# A helical minibinder against the exodeoxyribonuclease 7 small subunit

Target, the exodeoxyribonuclease 7 small subunit: MTENATSTDMNTPATSLTDKERELIAQMPYEEARDKLIQAVQALETGGLNLDQSMRQWEIGEALAKRAQGLLNDVRAKLDQAQAEQAANEATAGTQSNLD

Starting design, an 84-residue minibinder: SPEKDRALGDALTRADKLAETAKETGDKDMQKISVALLQALINFVENEALLRIVVRVGKILAEVPLTREKAKKVIAKAYRLLAQ

Folding the sequences together gives this model.
Amino acid sequence: MTENATSTDMNTPATSLTDKERELIAQMPYEEARDKLIQAVQALETGGLNLDQSMRQWEIGEALAKRAQGLLNDVRAKLDQAQAEQAANEATAGTQSNLD
Amino acid sequence: SPEKDRALGDALTRADKLAETAKETGDKDMQKISVALLQALINFVENEALLRIVVRVGKILAEVPLTREKAKKVIAKAYRLLAQ
């Protein structure tokens, strides 16, 4: 097999995220993660990617989706907590409005 | 190759879990990436066991309105490949 030029040109082509990419995604705000996820989805849907390229876009998209969902879950959890605390405070302070 | 099939298997296993979570939570972004990955990966899957995982993930995504039509196409392709 004389694929040295291909192997050399694509010497260790990464099908997985680099440490830098993981760090960037872990710090990414929601809107950026969502926008880049859309780009990864579009790249996969457009076609023309070989296997290595498809696996890379998948790993990028998966990481972005998990990041975006985690941020959204954090906001939902904080809202649920604030609502629960408000309800508890009203129950302690008053006897009427909380029950309705 | 055995290495390629292993990488595909790992990806499909993660896609399965992502699709289940995306369906249960209604996360449209995860639904879109899941079906797009499945559409891309089916082009490289030749192993019967892996094709069965594709069908399983496809069935999860076919229950989701956003991804139903694309998932049905992937399932049909996987069944055609299994018939070879």

The site spans two target helices and the loop between them. One helix presents L37, A40, V41 and L44, with acidic E45 alongside. Past the loop at L49 and N50, the other presents L51, M55, W58, G61, E62 and A65. The surface is largely hydrophobic, with charges at its margins.

Binder helix 1 follows the target from L51 to E62, while helix 2 meets both target helices and the loop. Salt bridges join binder R14 to target E62, and binder K70, on helix 4, to target E45. All structures and binding changes here are computational predictions, not experimental observations. Each trial alters the incumbent, meaning the best design so far, and is compared with it.

## Alanines facing target L44 and M55

Trial 1 makes the change A36M in binder helix 2, where the alanine's methyl group rests against target L44. The variant ranks worse than the starting design. The model cannot place it reliably on the target, so there are no new contacts to trust. Methionine is chemically a reasonable partner for leucine, which suggests that the trouble is its size.

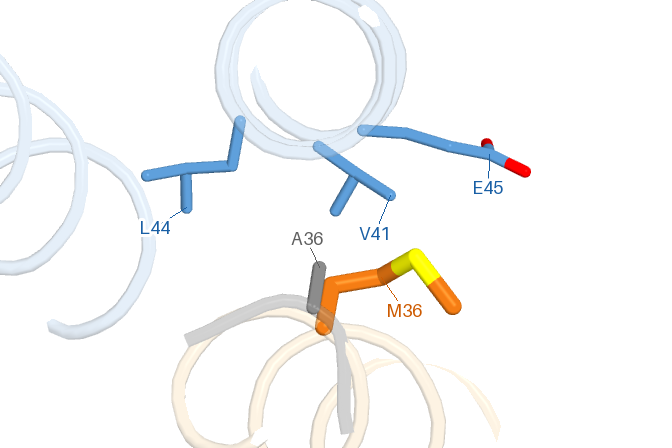
A36M with target V41, L44 and E45, showing the old side chain in gray, the new one in orange and target residues in blue. These views use one predicted model apiece and draw its polar contacts as dashes; the text goes by what most predictions agree on, which may be fewer bonds.

Trial 2, A36R, replaces the same methyl beside target L44 with a long, positively charged side chain. Predicted binding is worse, and the bound arrangement is uncertain. Target E45 is nearby as a possible partner, but any attraction presumably fails to repay the cost of fitting arginine against a hydrophobic surface.

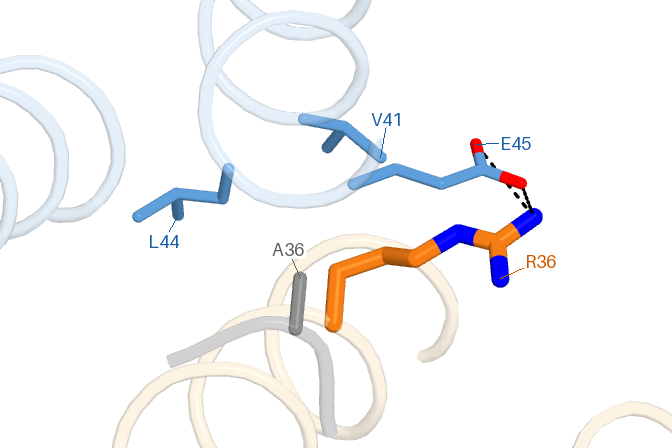
A36R with target V41, L44 and E45.

Trial 3 moves to binder helix 1 with A11S, at an alanine that touches target M55. It ranks worse, and no dependable complex emerges. Serine adds only a hydroxyl, so polarity is a likelier cause than bulk: a hydroxyl pressed against methionine may lose its water without finding a good hydrogen bond in return.

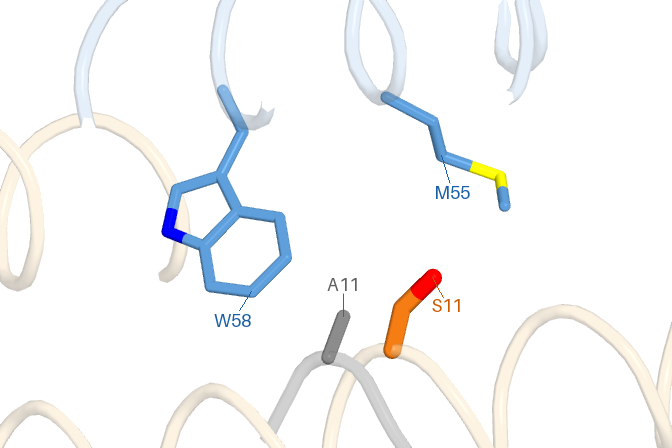
A11S beside target M55 and W58.

In trial 4, A36K puts lysine in place of the binder alanine that meets target L44. The variant is predicted to bind worse, with its position on the target unresolved. Neutral and charged replacements have now fared alike, and their shared length is the simplest explanation.

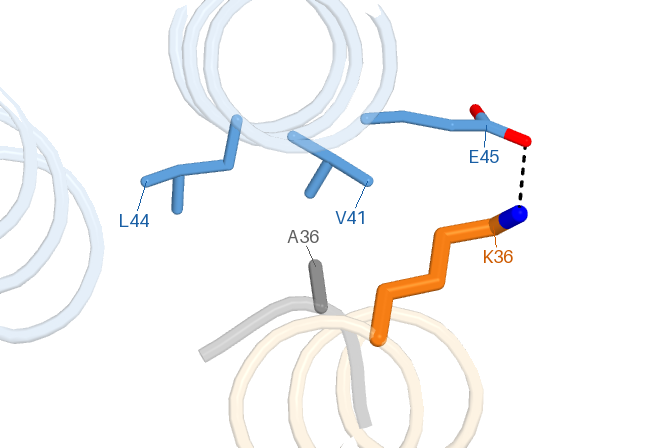
A36K with target V41, L44 and E45.

## The margin at target E45 and the adjoining loop

Trial 5 is Q39H, at a glutamine on binder helix 2 that only grazes target E45. The ranking is essentially unchanged, and the starting design remains the incumbent. Histidine makes fuller contact with E45, and binder A36 now reaches that glutamate too. Added contact with a charged, probably exposed side chain seems to be worth little here.

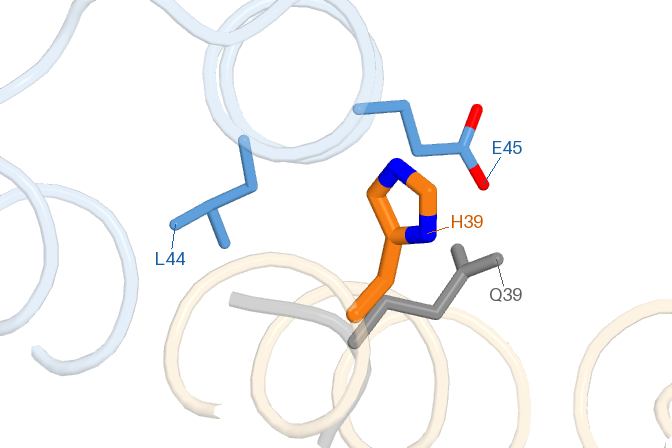
Q39H near target L44 and E45.

Trial 6, F44I, alters the phenylalanine farther along binder helix 2, whose ring lies against target N50 and L51. This ranks worse, and the model settles on no reliable placement. Isoleucine is still hydrophobic, but it is shorter and branches near the backbone, so it may not cover the surface that a flat ring does.

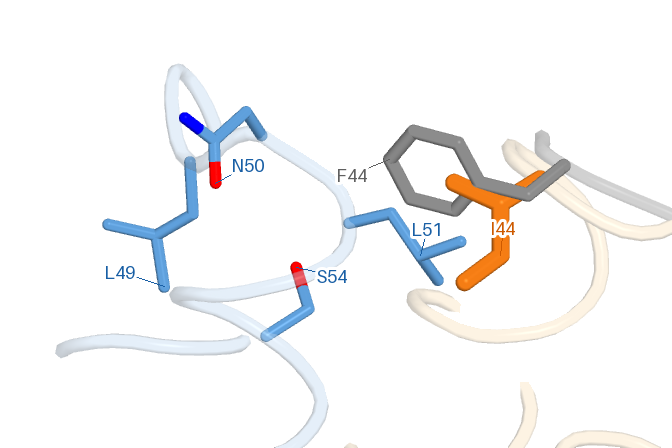
F44I, with the variant laid onto the earlier design's pose, beside target L49, N50, L51 and S54.

With F44Q, trial 7 exchanges that ring against target N50 and L51 for a polar amide. The variant probably ranks worse, though the call is less certain. Glutamine could in principle hydrogen-bond to the loop, but there is no trustworthy structure to support that, and it would offer L51 less nonpolar surface.

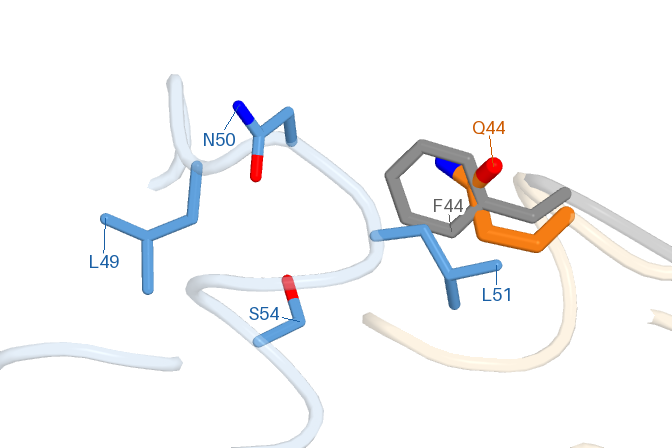
F44Q beside target L49, N50, L51 and S54.

Trial 8 tries F44V, putting a small branched residue where the binder's ring meets target N50 and L51. Binding is predicted to be worse, and the docking is again ill defined. Taken together, the three replacements suggest that this position depends on phenylalanine's reach and flat shape as well as its hydrophobicity.

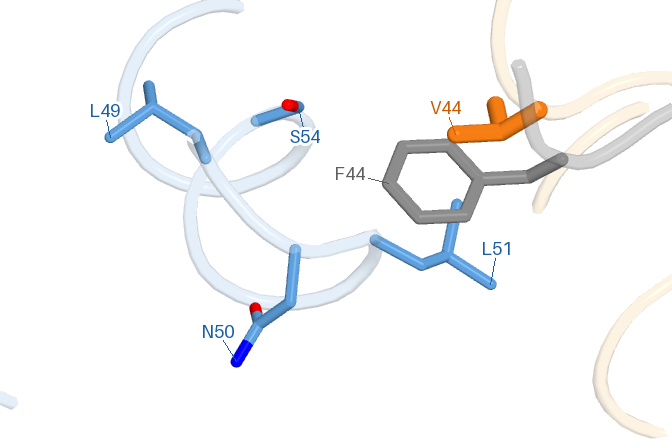
F44V beside target L49, N50, L51 and S54.

## The groove between the target helices and W58

Trial 9 introduces I33W on binder helix 2. The isoleucine spans the target helices, touching L37, A40 and V41 on one and G61 on the other. The change ranks worse and leaves no convincing model of the complex. Glycine's lack of a side chain leaves some room here, but tryptophan's fused rings may be too large or awkwardly shaped for these surroundings.

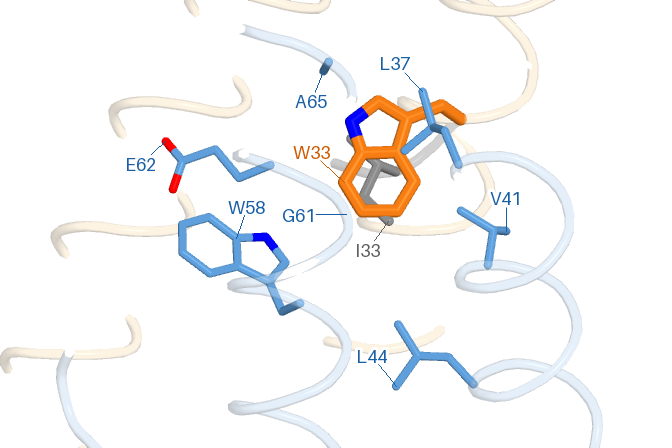
I33W among target L37, V41, L44, W58, G61, E62 and A65.

Trial 10 is A15E, at an alanine on binder helix 1 that just brushes target W58. The variant is expected to bind worse. Its geometry is too uncertain to read, but a plausible cost is the larger, charged side chain crowding the tryptophan, where a carboxylate would be partly cut off from water.

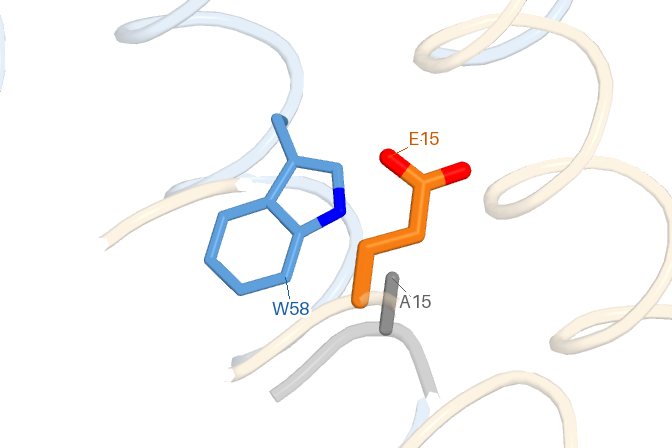
A15E next to target W58.

In trial 11, I33S substitutes a small polar residue for the binder isoleucine that contacts target L37, A40, V41 and G61. It ranks worse than the incumbent, with no well-defined binding mode. Serine would probably leave the hydrophobic groove underfilled while putting a hydroxyl into it.

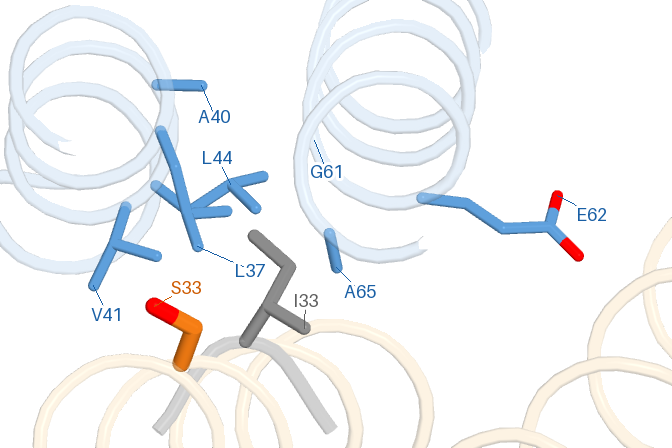
I33S among target L37, A40, V41, L44, G61, E62 and A65.

Trial 12 makes L37A at the binder's own L37, a helix 2 residue that leans on target W58. This variant ranks far better and becomes the incumbent, so L37A is carried forward.

The alanine still touches W58, and contacts shift around it. Binder A15 now sits against W58, binder A40 meets target L44, and binder D29 forms a salt bridge with target R34. Meanwhile binder D27 leaves target Q69, and binder M30 leaves target K66. The likely reading is that leucine is too bulky opposite the tryptophan, and trimming it lets both binder helices seat more comfortably. A hydrophobic residue can be in contact and still be in the way.

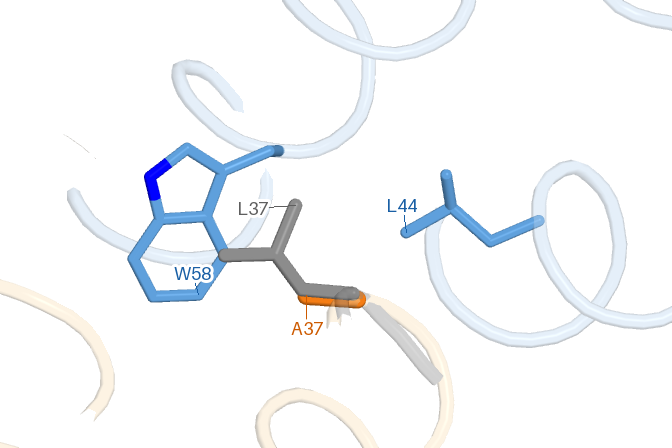
Binder L37A with target L44 and W58.

## The acidic edge at target E62

Trial 13 adds R14Y to the L37A incumbent, in which this helix 1 arginine lies along target E62 and forms a salt bridge with it. The result is predicted to bind far worse. Tyrosine touches target W58 and E62 and hydrogen-bonds to the glutamate, but the charge pairing is gone.

Binder helix 2 also rearranges its contacts: D29 gains target A65, M30 trades target Q69 for E62, I33 trades target W58 for L44, and K32 loses target V41. A neutral hydrogen bond appears to be a poor substitute for the salt bridge, although these wider shifts may share the blame.

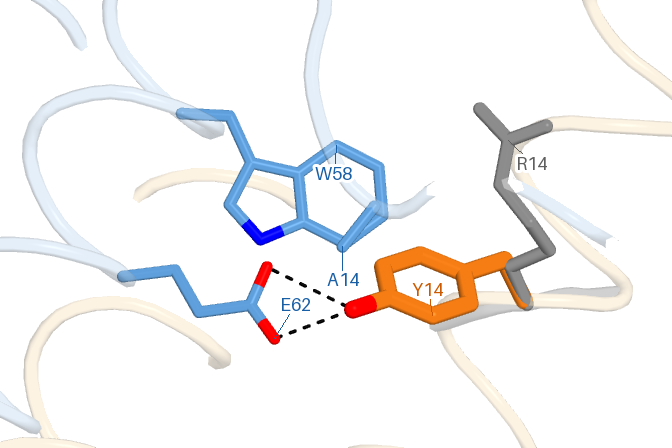
R14Y, with the old binder laid onto the new pose, and target residues including W58 and E62.

## The surface around target V41 and L44

Trial 14 is A36L, at a binder alanine that touches both target V41 and L44 in the incumbent. It ranks far worse. Leucine keeps V41 and reaches target E45, but loses L44. Although binder I33 picks up L44, binder A40 loses it, binder L8 parts from target L51, and the salt bridge from binder K70 to E45 breaks. Losses this widespread suggest that the extra bulk levers the binder out of position.

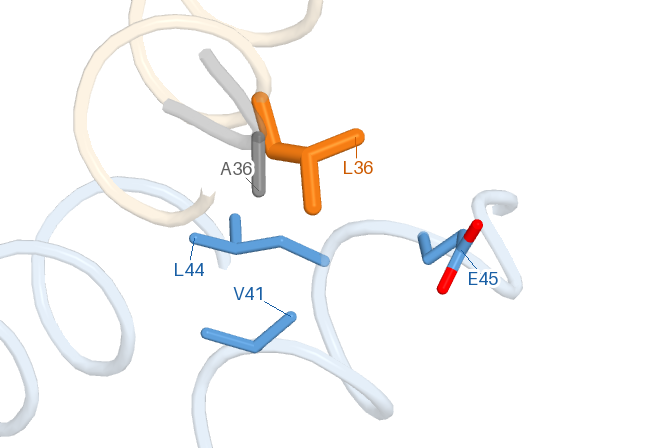
A36L with target V41, L44 and E45.

Trial 15 revisits A36R, now alongside L37A, replacing the methyl that contacts target V41 and L44. Predicted binding is far worse than the incumbent's. The arginine touches target L44 and E45 and forms a salt bridge with the latter, while binder D29 gains target I38. However, binder K70 loses its own bridge to E45, and binder A40 comes away from L44. In effect one salt bridge replaces another, apparently at the price of the close fit that alanine allows.

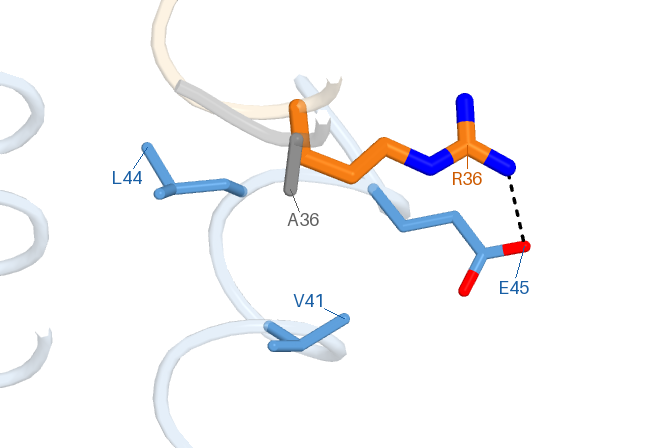
A36R in trial 15, with target V41, L44 and E45.

Trial 16 makes I33F, where the incumbent's isoleucine contacts target L37, A40, V41, W58 and G61. The variant ranks better and takes over as incumbent. The ring gives up target A40, keeps the other partners and extends to target L44 and E62. Elsewhere, binder A11 gains target W58, while binder K32 and A36 lose target V41 and binder A40 loses target L44.

Phenylalanine seems to fill the space between the target helices well enough to outweigh those losses. It may offer a useful size short of tryptophan, but I33W is tested only with leucine still at binder position 37, so the two rings are not directly compared.

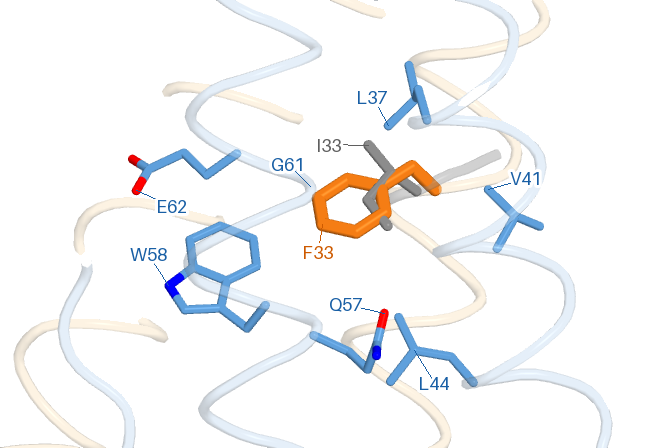
I33F among target L37, V41, L44, Q57, W58, G61 and E62.

## The whole interface

The best design overall is L37A + I33F. It ranks far better than the start, and its interface is predicted with confidence.

Final sequence: SPEKDRALGDALTRADKLAETAKETGDKDMQKFSVAALQALINFVENEALLRIVVRVGKILAEVPLTREKAKKVIAKAYRLLAQ

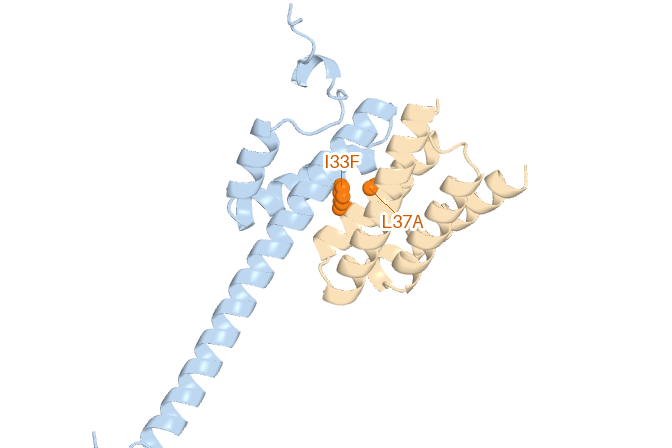
The whole final complex, with the target in pale blue, the binder in pale orange and the side chains changed by L37A + I33F as orange spheres.

The predictions favor a binder that makes room for target W58 and fills the groove beside it. In the final model, binder A11, A15, L18, F33 and A37 surround that tryptophan. Alanine is strongly preferred to leucine at binder position 37, and with it in place, phenylalanine at 33 is preferred for spanning the target helices. At the loop end, binder position 44 does best as phenylalanine against target N50 and L51, with binder K4 and L8 also meeting L51. At the opposite end, binder D29 touches target R34, and binder M30 touches target A65 and Q69.

Along the acidic margins, the predictions favor keeping the positive charges. Binder R14 pairs with target E59 and E62 in the final model, and binder K70 pairs with target E45, though no trial changes K70 itself.

On the binder, the predictions argue against larger side chains at 36, whether hydrophobic or charged, and against polar replacements for the alanines at 11 and 15. They also disfavor shrinking F44, trading R14 for tyrosine, and, at least in the starting design, serine or tryptophan at 33. The favored pattern is alanine where the helices approach closely, phenyl rings where there is surface to cover, and complementary charges at the edges.